Researcher: The target is a bacterial BadM/Rrf2 family transcriptional regulator: MRITQEGDYALRVVLYLYRYGMGKRIEAKAISSHENVPQRFLLKLLRKLAAAGIIESYKGYGGGYAITRPPETVSILDVLEAIEGPVIINKCLGDESACNAGRAKTCQMHKALESVQNKLIKELSAINFKKLLNQNFK

The starting design is a 64-residue minibinder: DPFDPEEKRLLREAMRLMDEAERLAEEGGSGEANYRAYALARRALDTVYRAIARFRRRMREANQ

Here is the predicted structure of the unmutated complex.
Amino acid sequence: MRITQEGDYALRVVLYLYRYGMGKRIEAKAISSHENVPQRFLLKLLRKLAAAGIIESYKGYGGGYAITRPPETVSILDVLEAIEGPVIINKCLGDESACNAGRAKTCQMHKALESVQNKLIKELSAINFKKLLNQNFK
Amino acid sequence: DPFDPEEKRLLREAMRLMDEAERLAEEGGSGEANYRAYALARRALDTVYRAIARFRRRMREANQ
């Protein structure tokens, strides 16, 4: 499964919720229709976003989903990690067996990828939804 | 350096895309510019995964 495809859908959903209105509840069916995202897939994304504390889920009649966090407190990285888990470009960074003397080329790959991973984390965390929503909304 | 030339090219391209994304995010005042910065960072992530997948395939083949 490609990380970017689910990330794109989740990003669109969060953007839509901000544009719909902070604190305003909307049902998954309506989100699915507006954003043209299959409902079964959307429900999976909404569950993950709610579990990560990015959105709120409200049960029962008049329920649905709302986003209540200020947009400057939610980054692209927050959304991606909610969907895909922590951004670990190289899982071998936490795998001590990969660093033994008999696997020198694998260890060199892990070290080189550490700087790339740190750069990606920095860039993705620097872009928040206030920046993404920063357009002429006057 | 354990990467072959193609993997090095992919990793250099990923770093270039991330540098461009950083510039757009710092210079941009519009949501469109920041969305473009995200798109570049995402391409960089995809490019890194391609390099890693290629490296892992080479290591599996070398162990046969």

How does it sit on the target?

Modeller: All structures and outcomes here are computed, with nothing measured experimentally. The binder lays two helices against the target. On helix 1, L11, M15 and M18 follow the target helix from L113 to L120. On helix 2, Y38 and R42 pair with target D8, while A41, L45, V48 and I52 cover hydrophobic side chains.

Researcher: What does N34D do in binder helix 2?

Modeller: It is predicted to weaken binding greatly. N34 rests against target K131, and the variant cannot be placed reliably. Aspartate might seem a natural partner for lysine, so that contact leaves the loss unexplained. The start remains the incumbent, our best design so far.

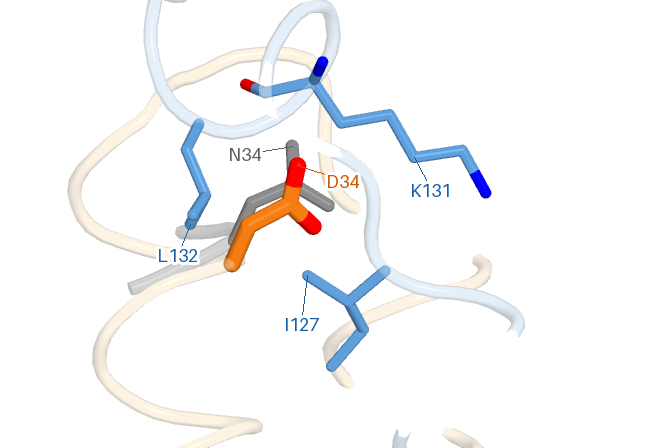
Binder N34D near target I127, K131 and L132, with the old side chain gray, the new one orange and target residues blue. These views use one predicted model apiece and draw its polar contacts as dashes; only those that persist from model to model count as bonds in the text.

Researcher: And L11F, in binder helix 1?

Modeller: The variant is expected to be a weaker binder. The leucine lies against target L113, whereas phenylalanine yields no dependable arrangement. A rigid ring may fit that space poorly, and leucine stays.

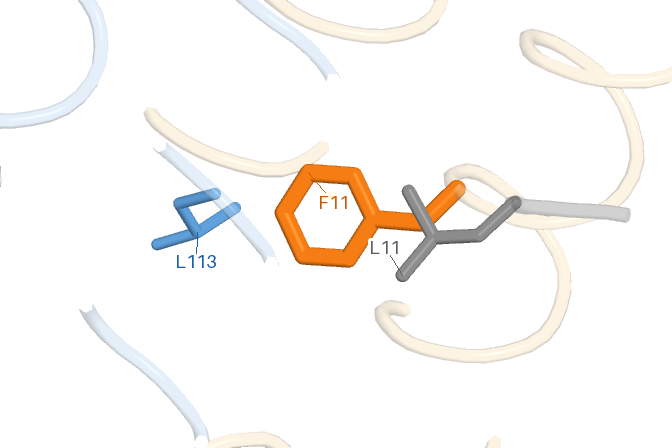
Binder L11F beside target L113.

Researcher: What about D19P, further along that helix?

Modeller: The modelled interface deteriorates sharply. D19 forms a salt bridge with target K119, and with proline the binder's placement becomes uncertain. Proline removes the charge and lacks the backbone hydrogen a helix relies on, so it probably disturbs the fold too. D19 is retained.

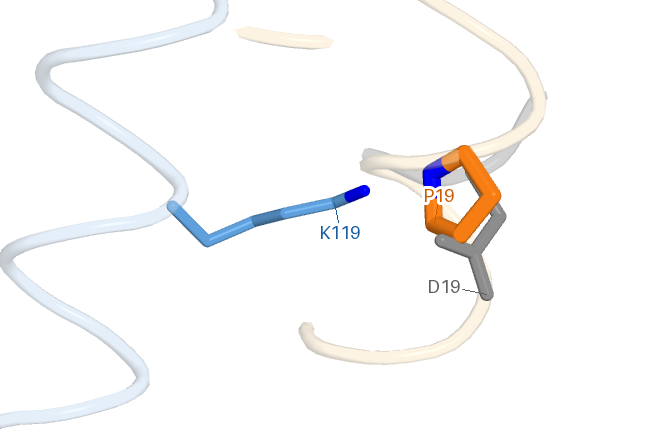
Binder D19P, laid onto the earlier design's pose, beside target K119.

Researcher: How does A25I, late in helix 1, fare?

Modeller: It is predicted to bind more tightly. Alanine has no consistent partner, while isoleucine reaches target I127. The added hydrophobic contact apparently outweighs two losses: binder M15 leaves target V116, and binder D46 gives up its hydrogen bond to target T4. This becomes the incumbent.

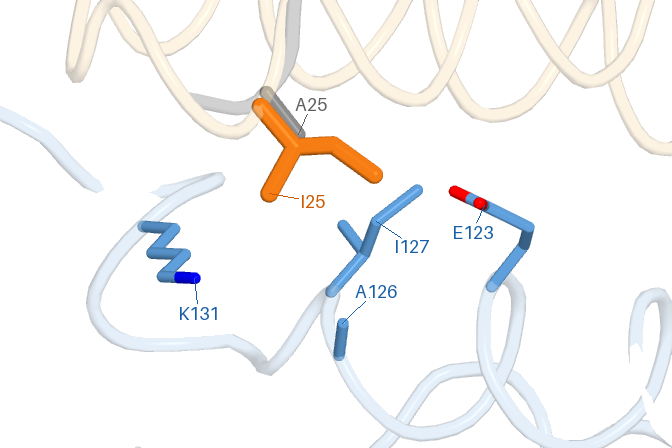
Binder A25I with target E123, A126, I127 and K131.

Researcher: What happens with G31E and D46I together in helix 2?

Modeller: The pair is far inferior by the score and is dropped. Binder G31 only grazes the target around L132 and N134, and D46 skims target R2. The variant has no trustworthy placement. Glutamate could crowd a spot suited to glycine, but either substitution might be responsible.

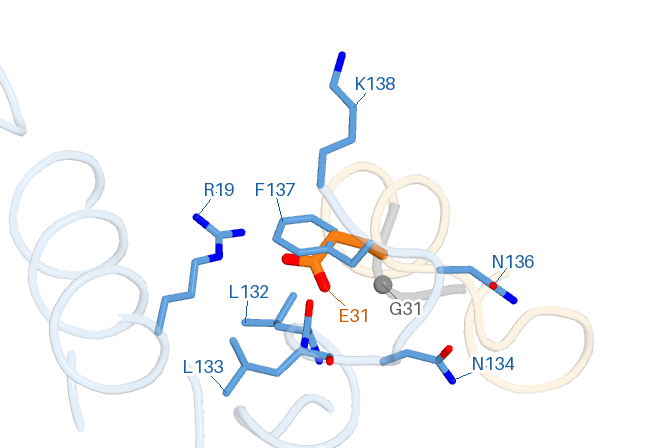
Binder G31E, laid onto the earlier design's pose, near target L132, N134 and F137.

Researcher: And N34D with I25 now present?

Modeller: It is predicted to bind more weakly than the incumbent. Both asparagine and aspartate lean on target K131, so the contacts offer no explanation. Asparagine is favored in both backgrounds and stays.

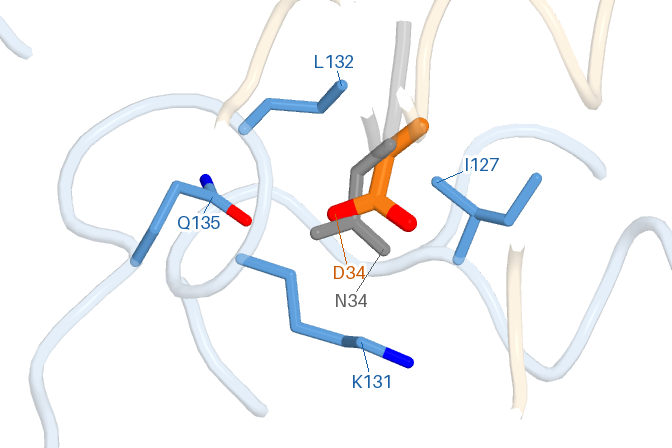
Binder N34D with target I127, K131, L132 and Q135.

Researcher: What does A41L do, midway along helix 2?

Modeller: The modelled interface improves greatly. Alanine meets only target L124, whereas leucine spans L120, E123 and L124, probably filling space left empty before. Elsewhere, binder M15 regains target V116, binder L45 meets target I3, and binder Y49 hydrogen-bonds to the backbone of target M1. A41L is carried forward.

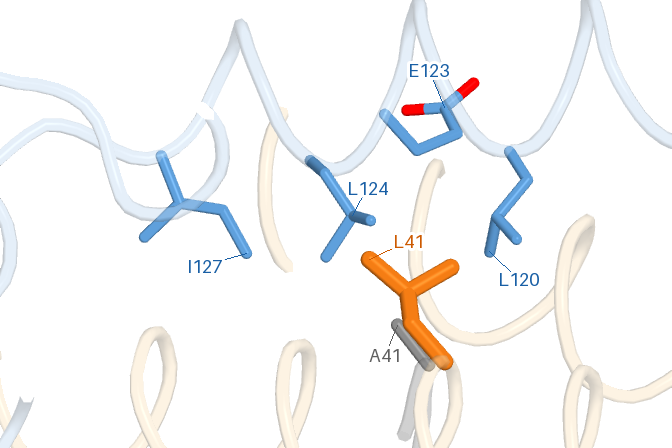
Binder A41L with target L120, E123, L124 and I127.

Researcher: How about A37I with V48R, on the same helix?

Modeller: That is expected to be a much weaker binder. A37 hardly reaches target I127, while V48 sits against target I89 and V116. The variant finds no convincing fit. Burying arginine's charge among hydrophobic residues is a plausible cause, though this trial cannot separate the substitutions. Neither is kept.

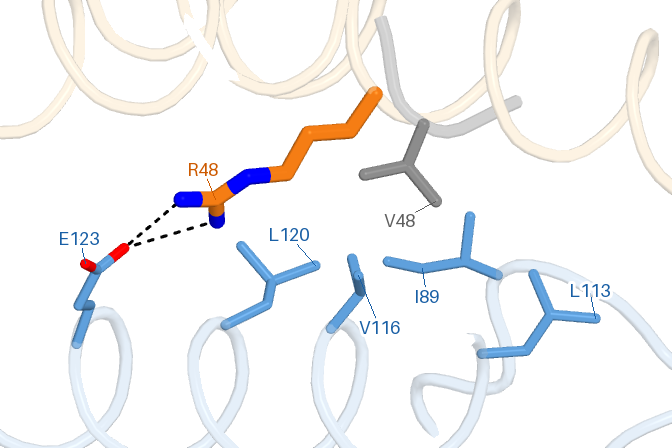
Binder V48R near target I89, L113, V116 and L120.

Researcher: And F3L in the binder's opening loop, together with V48T?

Modeller: They are predicted to strengthen binding. F3 touches target M109 and L113; leucine keeps M109, leaves L113 and gains Q108, including a backbone hydrogen bond. Threonine, similar in shape to valine but more polar, holds target V116 and loses I89. Binder L11 also gains target M109. The loop may be better seated, but credit belongs to the pair, and both join the incumbent.

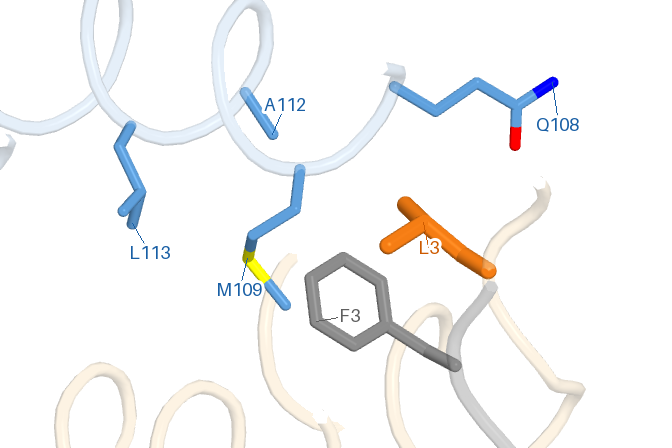
Binder F3L with target Q108, M109, A112 and L113.

Researcher: What of P2Y in that loop?

Modeller: Predicted binding is essentially unchanged. Proline only brushes target Q108, while tyrosine lies against A104 and K105 and makes a backbone hydrogen bond to Q108. Binder M15 loses target K119, which may offset the gains. The incumbent keeps P2.

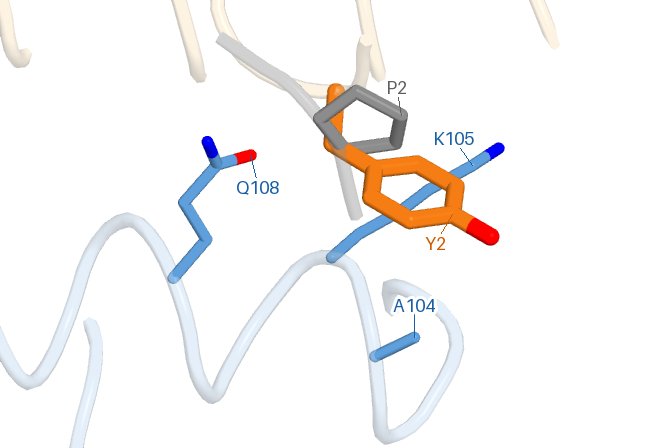
Binder P2Y with target A104, K105 and Q108.

Researcher: What do R56T and M59E do, late in helix 2?

Modeller: They are about level with the incumbent by the score and are not adopted. Threonine loses arginine's hydrogen bond to the backbone of target C92. Glutamate replaces a glancing contact with target A98 by a salt bridge to K105. The effects may cancel, or both may be small.

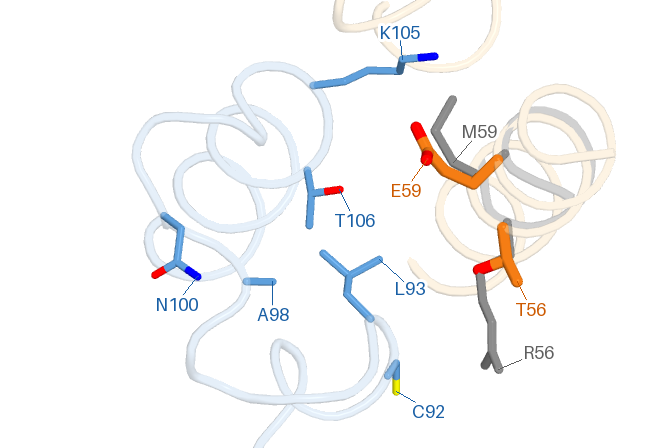
Binder R56T and M59E near target C92, A98 and K105.

Researcher: And D19E in helix 1?

Modeller: The modelled interface holds about steady. The longer acid makes only marginal contact with target K119, where aspartate forms a salt bridge. That suggests the bridge matters little, and that proline's cost here comes mainly from the backbone. D19 stays.

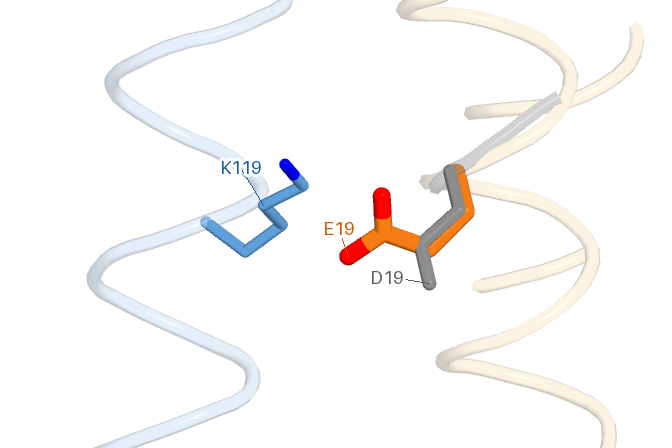
Binder D19E beside target K119.

Researcher: How does Y38R, in helix 2, compare?

Modeller: It is predicted to bind far more weakly. Tyrosine nestles among target I3, L11, I76 and L124 and hydrogen-bonds to D8. Arginine makes a salt bridge with D8 but loses I3 and L124. Charge pairing apparently cannot replace the ring's packing, and the incumbent stands.

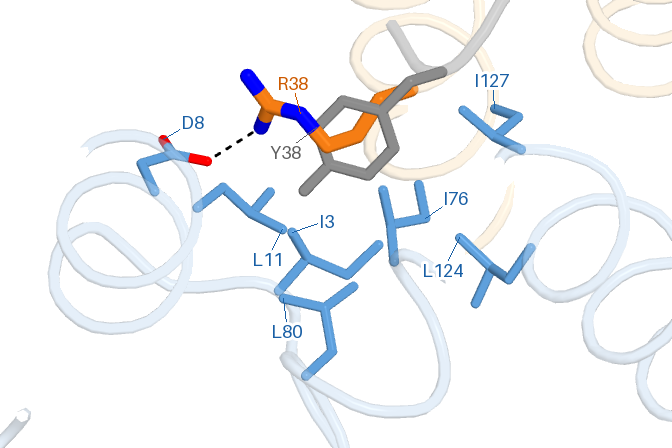
Binder Y38R with target I3, D8, L11, I76 and L124.

Researcher: What about binder L3R with Y38G?

Modeller: The modelled interface deteriorates severely. Arginine lets go of target Q108 and M109, glycine is left just skirting target I76 and I127, and the binder shifts position. Emptying the tyrosine's pocket probably contributes, although the loop changes too. Both are set aside.

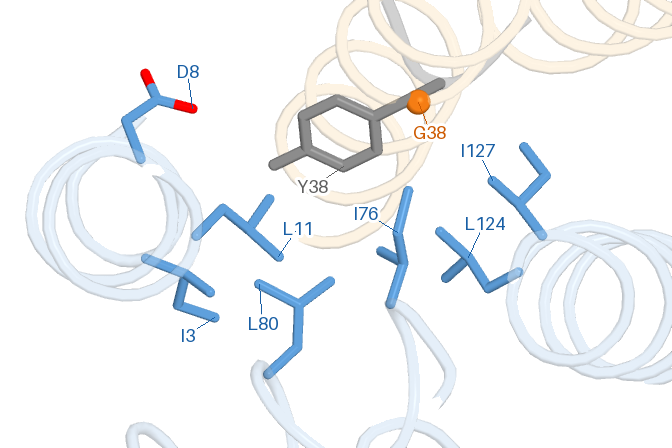
Binder Y38G with target I3, D8, I76 and I127.

Researcher: And Y38Q alone?

Modeller: It is much inferior by the score. Of tyrosine's target partners, glutamine retains only I76. Although it can form hydrogen bonds, it makes none to D8, and it probably fills too little of the pocket. Y38 remains.

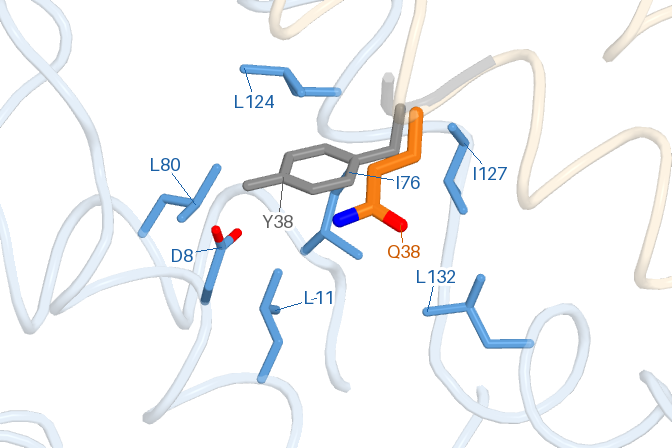
Binder Y38Q with target D8, L11, I76 and L124.

Researcher: What does binder L3T with Y38L give?

Modeller: An expected weaker binder, so the incumbent holds. Threonine loses the hold on target Q108 and M109, and leucine at 38 keeps only target I76. The loss is milder than with the other Y38 replacements, perhaps because leucine is hydrophobic, but the paired substitution leaves that uncertain.

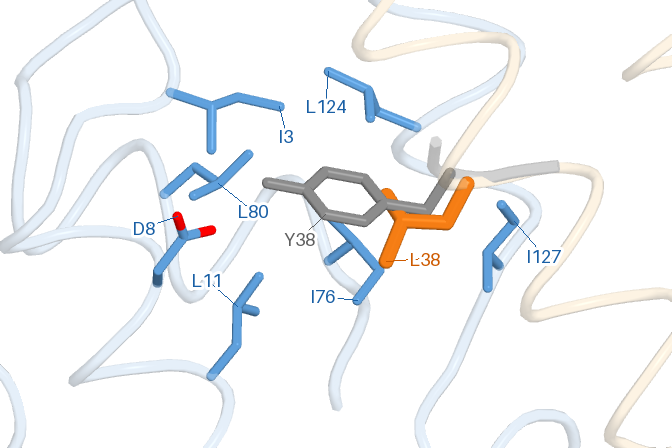
Binder Y38L with target I3, D8, L11, I76 and L124.

Researcher: And L11K, in binder helix 1?

Modeller: It is predicted to weaken binding and is not kept. Leucine touches target M109; lysine instead lies along L113 and V116 and hydrogen-bonds to the backbone of A112. Meanwhile binder L3 loses target Q108, and binder L45 loses target I89. Those losses, and a charge beside hydrophobic residues, may outweigh the new contacts.

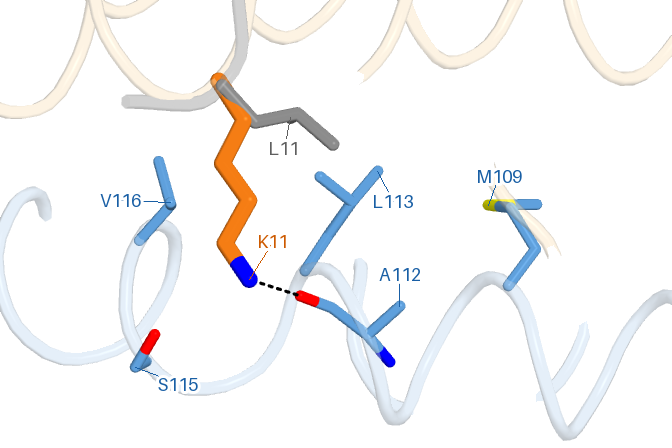
Binder L11K with target M109, A112, L113 and V116.

Researcher: Which design is best overall?

Modeller: The one carrying F3L, A25I, A41L and V48T, which has a confidently modelled interface and is predicted to bind far more tightly than the start: DPLDPEEKRLLREAMRLMDEAERLIEEGGSGEANYRAYALLRRALDTTYRAIARFRRRMREANQ

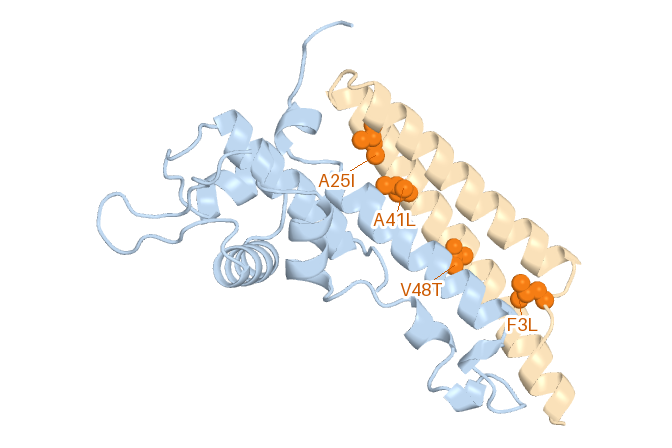
The whole final complex, with the target pale blue, the binder pale orange and side chains that differ from the start as orange spheres.

Researcher: So what does this target want from a binder?

Modeller: The predictions favor hydrophobic coverage of the target from M109 to I127. Binder L41 against target L120 and L124, and binder I25 against target I127, each improve on alanine. Binder L11, M15, M18, L45, I52 and F55 continue that surface, with leucine preferred to phenylalanine or lysine at 11. Binder L3 and T48 are favored as a pair.

At binder position 38, the predictions favor tyrosine over every replacement tried, probably because its ring fills a hydrophobic pocket while its hydroxyl reaches target D8. Polar contacts at the edges, from binder 19, 56 and 59, appear more exchangeable.

They disfavor proline at helical position 19 and aspartate at 34. Less certainly, since these appear only in paired substitutions, they also disfavor arginine at 48, arginine or threonine at 3, and glutamate at 31, where the binder's glycine makes a backbone hydrogen bond with target N134.